The target is phosphoribosyl-AMP cyclohydrolase.

Target sequence: MTLDFAKGNGLIPAIVQDADNGEVLMLGYMNEESLKKTLETGLATYWSRSRQELWCKGETSGHFQHVQEIRYDCDEDTLLVKVHQDGAACHTGHRSCFYRVLEEMEWKN

Starting nanobody, numbered sequentially along the chain like the target: QLQLVESGGGLVQAGGSMRLSCAASRNVFLFDLGWHRQAPGKQRELVAKISSSGTEYADSVKGRFTISRDNTKNTVYLQMNSLKVEDTAVYYCAATVGIIGLEYWGQGTQVTVSS

The predicted pose of the binder on its target:
Amino acid sequence: MTLDFAKGNGLIPAIVQDADNGEVLMLGYMNEESLKKTLETGLATYWSRSRQELWCKGETSGHFQHVQEIRYDCDEDTLLVKVHQDGAACHTGHRSCFYRVLEEMEWKN
Amino acid sequence: QLQLVESGGGLVQAGGSMRLSCAASRNVFLFDLGWHRQAPGKQRELVAKISSSGTEYADSVKGRFTISRDNTKNTVYLQMNSLKVEDTAVYYCAATVGIIGLEYWGQGTQVTVSS
Repeated sequence: MTLDFAKGNGLIPAIVQDADNGEVLMLGYMNEESLKKTLETGLATYWSRSRQELWCKGETSGHFQHVQEIRYDCDEDTLLVKVHQDGAACHTGHRSCFYRVLEEMEWKN
Repeated sequence: QLQLVESGGGLVQAGGSMRLSCAASRNVFLFDLGWHRQAPGKQRELVAKISSSGTEYADSVKGRFTISRDNTKNTVYLQMNSLKVEDTAVYYCAATVGIIGLEYWGQGTQVTVSS
């Protein structure tokens, strides 16, 4: 019984949810190292594929994600990370990264 | 690096009580915490464990030992009552997350129960 990092080539998606009101804030990715760091610090830490490094949410902005609970799904390949979110989760300044509605998008070739 | 330091061990008479403490150097509230013991010439055995789903005790200590945690102090305790000579061992603190195989261990504290 272990988390399935292999399915995602060493990464597992982490759904980040506001522990107080249930709002889905963002989706991040973790490898084993970033999950270990998350557990040890209580601060959500992700793996950046583009930068090839750990990324602790809030170190620059002050908008830390204080982990309250981590659940994993029935296939052991996805995390649900419940947090107390300082400030905005999105770099755009919105509380949640999921603030746009699909019907407002244009599909262009 | 997470470090665990046990304290509170020593010499106690059979029938007596003793409380062990284990202080973590960093936040451990997302970890399962536990106590294990190893008597001379024997294998290390689980004594008590505290997790989000509750507490677990070895049959040999049920009703006599109580595990508890204080997350504000990053500390786990083992209250040992009605001590027996067979409880003599080195007691080790552990912090674990089983789903990813993560384990941290203390250096241990000696508990000696004299008759």

All structures and binding outcomes here are computed predictions, not measurements.

## Mutant 1

In a word, the prediction for E56D+V97F+I99Y is worse. In the starting CDR3, Val97 touches target Leu39 and Ile99 lies against target Met1, Thr2, Leu3 and Tyr72, while CDR2's Glu56 has no steady partner. The mutant cannot be placed reliably, perhaps because two new rings crowd CDR3. The starting design remains the incumbent.

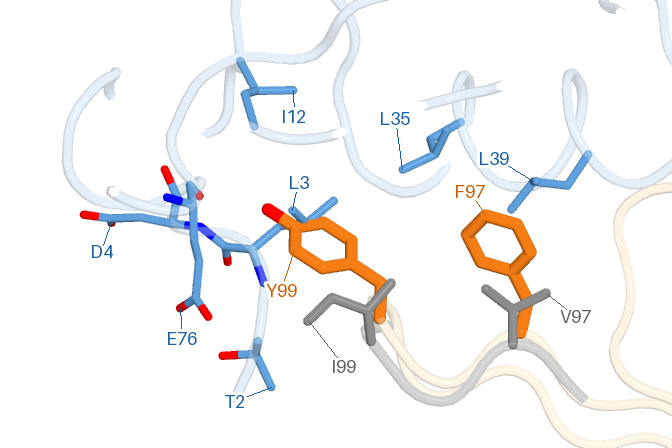
I99Y+V97F overlaid on the earlier pose, with old side chains gray, new ones orange and target residues, including Leu3 and Leu39, blue. The close-ups each come from a single predicted structure, whose polar contacts are dashed; the text follows the consensus of the predictions, so the two can differ.

## Mutant 2

For I100F, predicted binding worsens. Binder Ile100 rests against target Leu3 and Leu35, and with phenylalanine no dependable pose emerges. Both side chains are hydrophobic, so shape or size is the likelier problem in this setting.

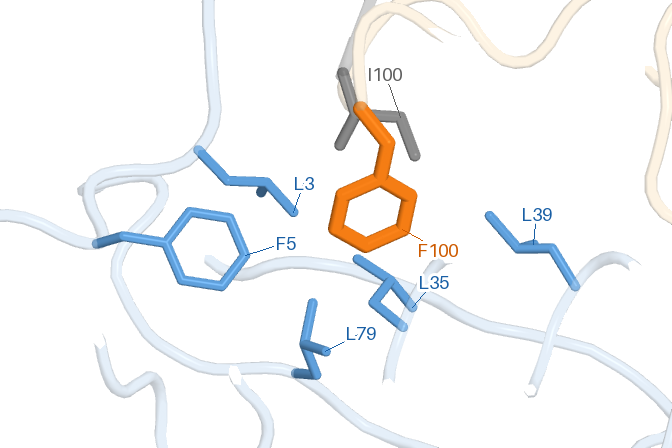
I100F overlaid on the earlier pose, near target Leu3 and Leu35.

## Mutant 3

Judged against the incumbent, R26Y+Y104G weakens predicted binding. Binder Arg26 only grazes target Glu40 and Thr41, but binder Tyr104 hydrogen-bonds to that glutamate. Glycine removes the side chain and loosens the backbone, which may explain the uncertain pose, though neither substitution is isolated.

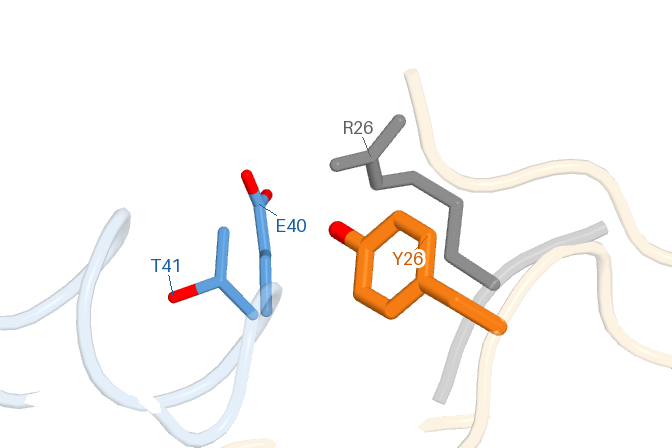
R26Y overlaid on the earlier pose, beside target Glu40 and Thr41.

## Mutant 4

When you put N27Y+F29V into CDR1, predicted affinity rises. Binder Asn27 only brushes target Leu39, Glu40 and Thr41. Its replacement lies against target Thr41 and Gly42, shares a backbone hydrogen bond with Glu40 and bonds to the Val67 backbone. Binder Val29 gives up Phe29's contact with target Gln68, so the contacts suggest, without proving, that tyrosine supplies the gain. Both substitutions carry forward.

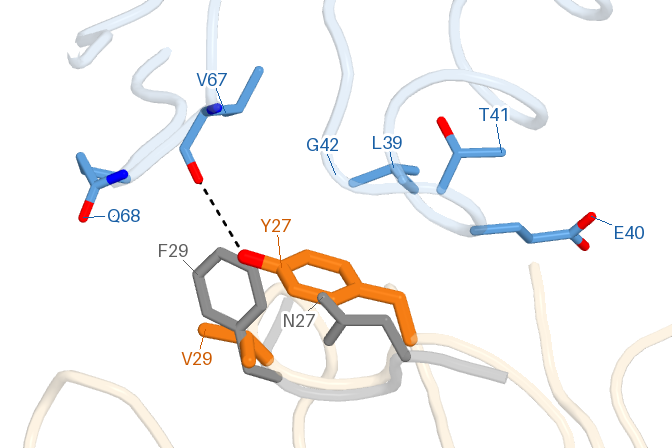
N27Y+F29V with target Glu40, Thr41, Gly42, Val67 and Gln68.

## Mutant 5

In short, Y27L+L30T+I99W is predicted to be far worse, with no reliable pose. It replaces binder Tyr27 and shortens Leu30, which meets target Leu39 and Val67. Tryptophan may also be too bulky where binder Ile99 pairs its backbone with that of target Leu3.

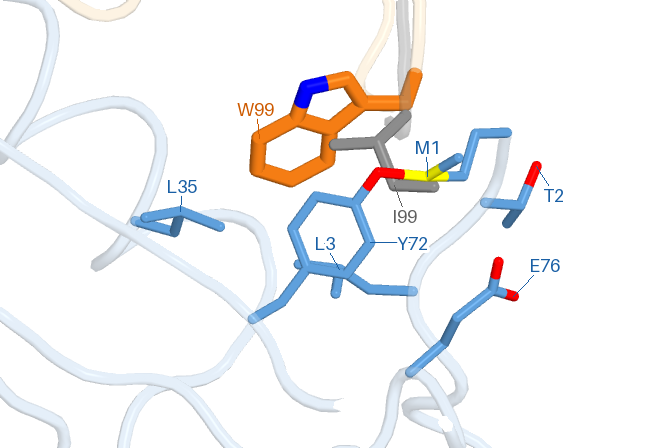
I99W near target Thr2, Leu3 and Tyr72.

## Mutant 6

With I99Y+I100F, predicted binding holds about level. Binder Tyr99 stays by target Thr2 and Leu3, trading Tyr72 for Leu35, while binder Phe100 covers the target helix at Glu32, Leu35, Lys36 and Leu39. Losses elsewhere, notably binder Phe31's contacts with target Leu39 and Glu40, may offset this. The incumbent stays.

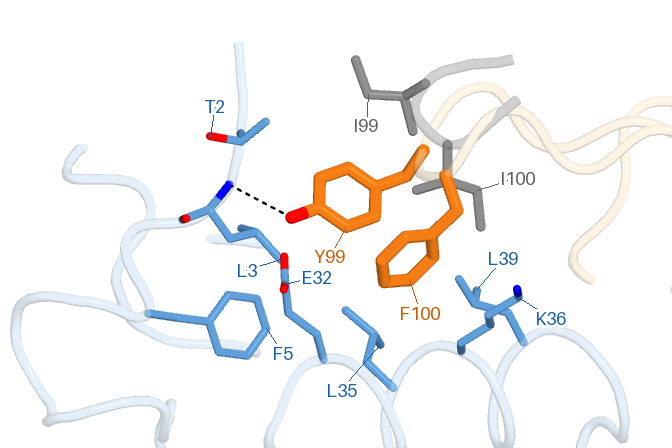
I99Y+I100F near target Leu3, Glu32 and Leu35, with the old binder overlaid on the new pose.

## Mutant 7

Against the incumbent, Y27R+L30N+I100F greatly diminishes modelled binding. The binder loses its ring beside target Thr41 and Gly42, puts an amide where leucine met target Leu39 and Val67, and adds bulk near target Leu3. Without a trustworthy pose, these effects cannot be separated.

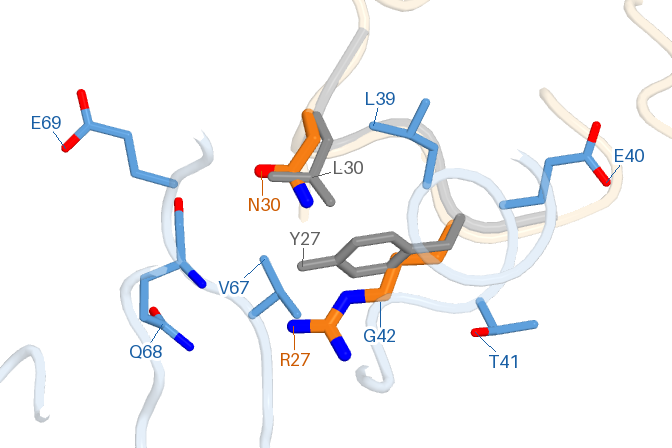
Y27R+L30N overlaid on the earlier pose, near target Leu39, Gly42 and Val67.

## Mutant 8

Put V97A+I99P+I100V into CDR3, and expected affinity falls. Alanine and valine offer less hydrophobic surface to target Leu39, Leu3 and Leu35. Proline constrains the loop and could disrupt binder Ile99's backbone hydrogen bond with target Leu3, although the pose is too uncertain to tell.

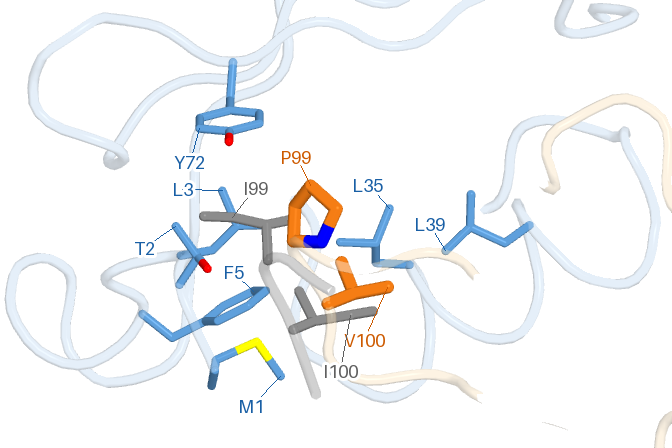
I99P+I100V near target Leu3, Leu35 and Tyr72.

## Mutant 9

The computed verdict on L30N is far worse. Binder Leu30 sits against target Leu39 and Val67, and with asparagine the nanobody finds no settled position. In this arrangement, a polar amide probably cannot replace that hydrophobic contact.

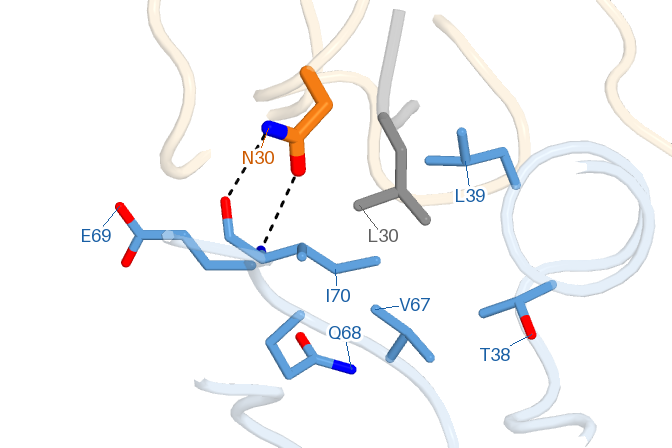
L30N near target Leu39, Val67 and Ile70.

## Mutant 10

For V97F+I100F, predicted binding worsens sharply. The binder's compact Val97 and Ile100 fit against target Leu39, Leu3 and Leu35. Two rings may overfill that space as the loops currently sit, but no credible pose is available to check.

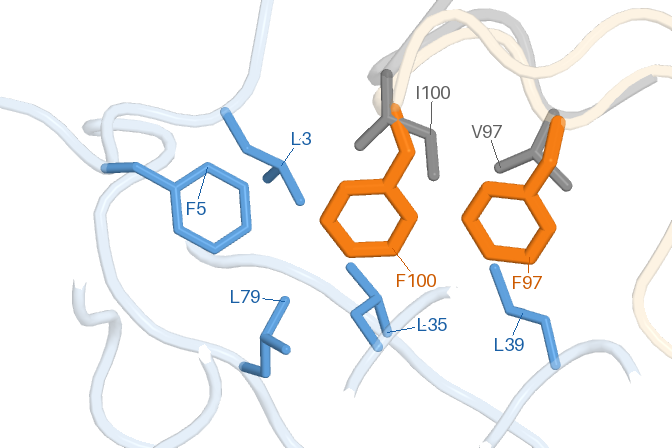
V97F+I100F overlaid on the earlier pose, near target Leu3, Leu35 and Leu39.

## Mutant 11

Judged against the incumbent, L30N+V97F+I99Y greatly improves predicted binding, and all three carry forward. The pose shifts. Where binder Leu30 met target Leu39 and Val67, Asn30 touches target Ile70 and hydrogen-bonds to its backbone. Binder Phe97 keeps the contact with target Leu39, while binder Tyr99 leaves target Thr2, Leu3 and Tyr72 without finding a steady partner. Binder Arg26 gains hydrogen bonds to the backbone of target Leu39 and Glu40, and binder Tyr27 exchanges its bond to target Val67 for packing.

L30N alone loses in mutant 9, and the other two belong to losing mutant 1. The benefit therefore seems cooperative, perhaps because the shift gives asparagine a polar partner while phenylalanine covers target Leu39.

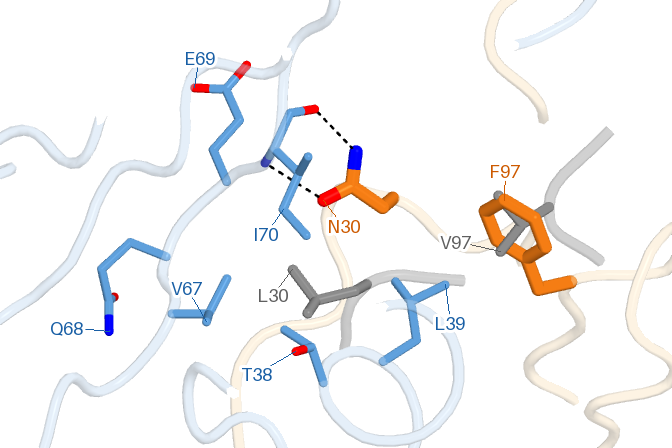
L30N+V97F with target Leu39, Val67 and Ile70.

## Mutant 12

When you put I100F into this binder, predicted affinity rises, giving a new incumbent. After the shift, binder Ile100 contacts only target Lys36, whereas the ring spans the helix face of Glu32, Leu35, Lys36 and Leu39. Binder Phe97 and Tyr99 now reach target Met1, and the tyrosine hydrogen-bonds to target Glu32, although binder Leu102 leaves target Leu39. The same substitution loses in mutant 2, so the new pose apparently makes room for it.

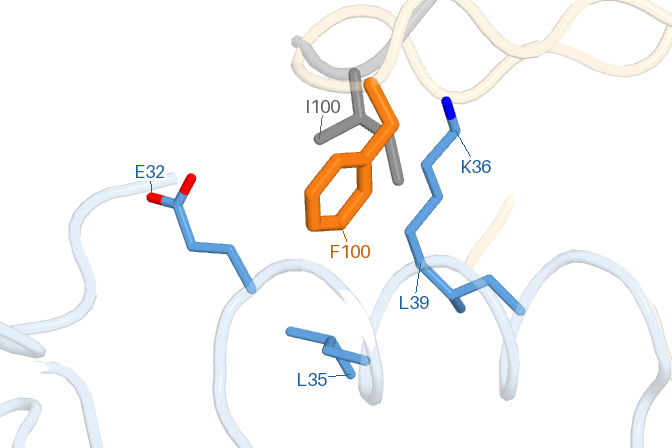
I100F with target Glu32, Leu35, Lys36 and Leu39.

## Mutant 13

Summed up, Y27N+V29Y+D32P is computed to be far worse. Binder Tyr27 lies across target Gly42, Val67 and Gln68, and binder Val29 touches target Glu69. Binder Asp32 has no lasting contact, but proline there could distort CDR1. The pose is unresolved, and any of the three may be responsible.

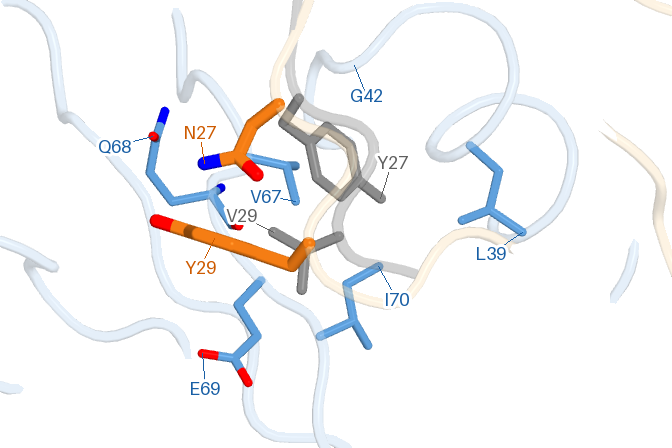
Y27N+V29Y overlaid on the earlier pose, near target Gly42, Gln68 and Glu69.

## Mutant 14

With N30Y+F100W, modelled binding worsens greatly and placement becomes unreliable. Tyrosine replaces the small amide beside target Ile70, and tryptophan enlarges the ring against the target helix. Either could exceed the available space.

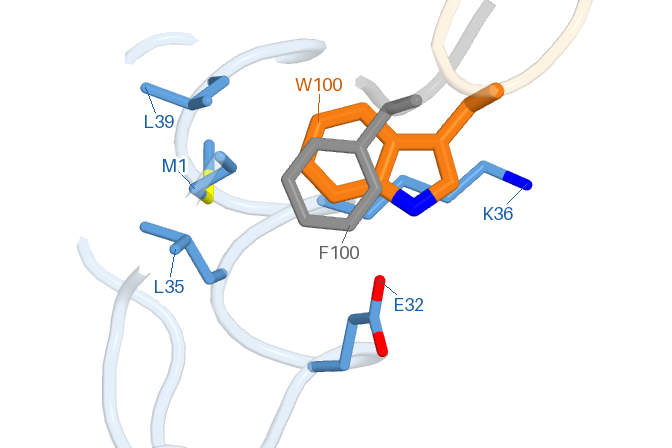
F100W near target Glu32, Leu35, Lys36 and Leu39.

## Mutant 15

Relative to the incumbent, F31W gives much weaker predicted binding. Either ring contacts target Leu39, and binder Arg26 even gains contact with target Thr41. The contacts do not explain the loss.

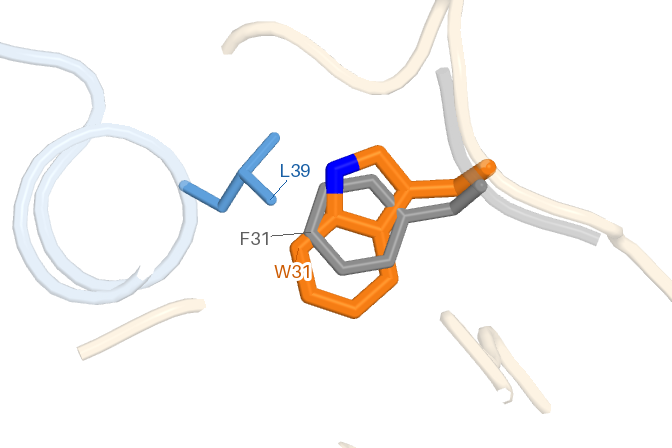
F31W beside target Leu39.

## Mutant 16

Put F31W+F97M into the binder, and expected affinity falls steeply. Binder Trp31 only skims target Leu39, while binder Met97 keeps that leucine but loses target Met1. Binder Tyr27 also leaves target Gly42. Since F31W alone is very costly, methionine's share is unclear.

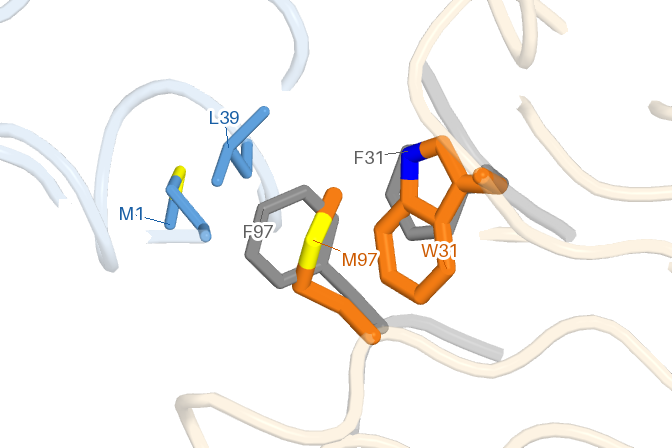
F31W+F97M with target Met1 and Leu39.

## Mutant 17

In a word, the prediction for Y27M is neutral. Of the tyrosine's contacts with target Gly42, Val67 and Gln68, methionine keeps only Gln68. The ring thus seems dispensable in the shifted pose, though the incumbent retains it.

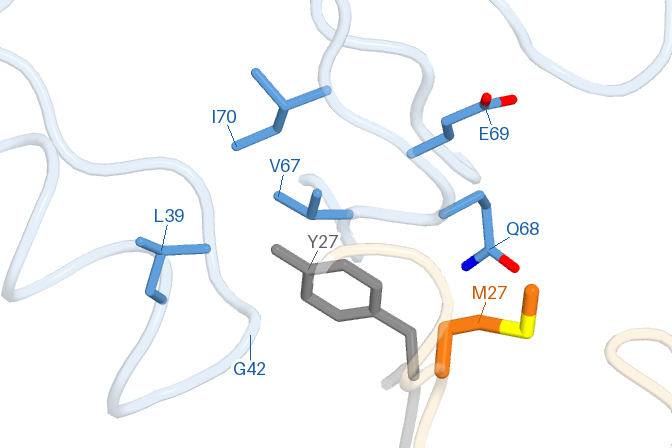
Y27M near target Gly42, Val67 and Gln68.

## Mutant 18

For F97K+Y104P, predicted binding worsens severely, leaving no convincing pose. Lysine brings a charge to where binder Phe97 meets the hydrophobic target residues Met1 and Leu39. Binder Tyr104 now only grazes target Glu40, so any harm from proline more likely comes through loop shape.

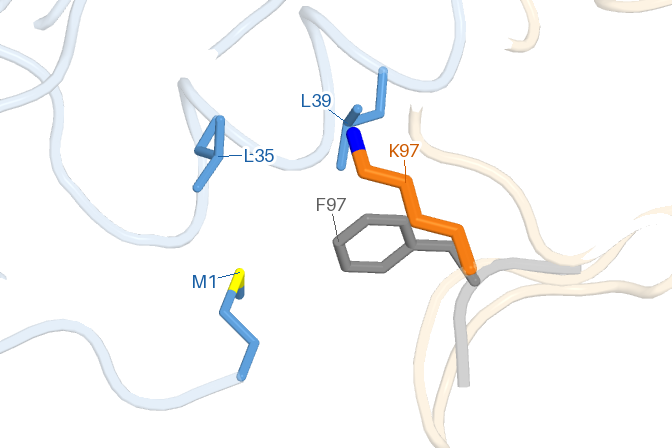
F97K overlaid on the earlier pose, near target Met1, Leu35 and Leu39.

## Mutant 19

Judged against the incumbent, N30Y+L102Y greatly reduces predicted binding. Binder Asn30 bonds to the backbone of target Ile70, and binder Leu102 rests against target Lys36 and Glu40. Tyrosine may be too large at either site, and the mutant cannot be positioned with confidence. N30Y also appears in losing mutant 14, but is never tested alone.

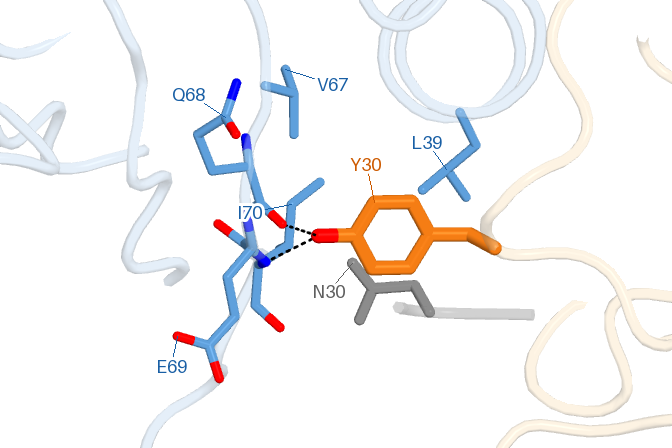
N30Y near target Val67, Glu69 and Ile70.

## What the target wants

The best design overall is mutant 12, N27Y+F29V+L30N+V97F+I99Y+I100F relative to the start. It has a confidently modelled interface and is predicted to bind far better than the starting nanobody.

Final sequence: QLQLVESGGGLVQAGGSMRLSCAASRYVVNFDLGWHRQAPGKQRELVAKISSSGTEYADSVKGRFTISRDNTKNTVYLQMNSLKVEDTAVYYCAATFGYFGLEYWGQGTQVTVSS

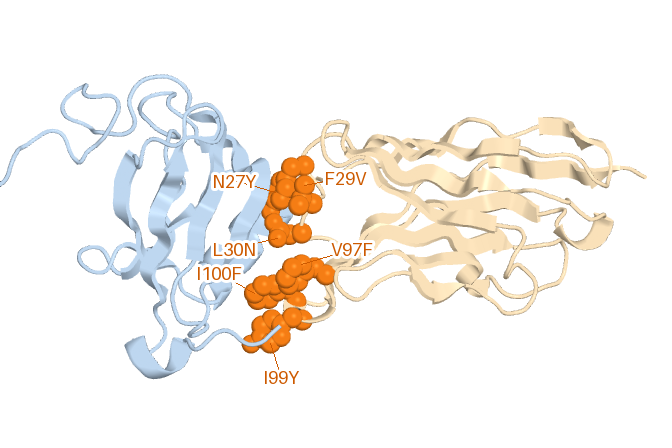
The final complex, with the target pale blue, the binder pale orange and side chains that differ from the start as orange spheres.

The predictions favor hydrophobic cover for the target helix around Leu39. Binder Phe31, Phe97 and Phe100 converge on that leucine, flanked by binder Leu102 against target Lys36 and Glu40 and binder Tyr99 hydrogen-bonded to target Glu32. In CDR1 they favor polar contacts with the target backbone, from Arg26 to target Leu39 and Glu40 and from a small Asn30 to the target strand at Ile70. Binder Val29 touches the same strand, as does position 27, which accepts tyrosine or methionine.

They disfavor tryptophan at binder position 31. On weaker evidence from combined substitutions, they also disfavor larger rings at 30, 100 and 102, a charge at 97 and prolines in these loops. These preferences depend on context: Asn30 and Phe100 each lose when introduced alone before the pose shifts, yet both belong to the best predicted design.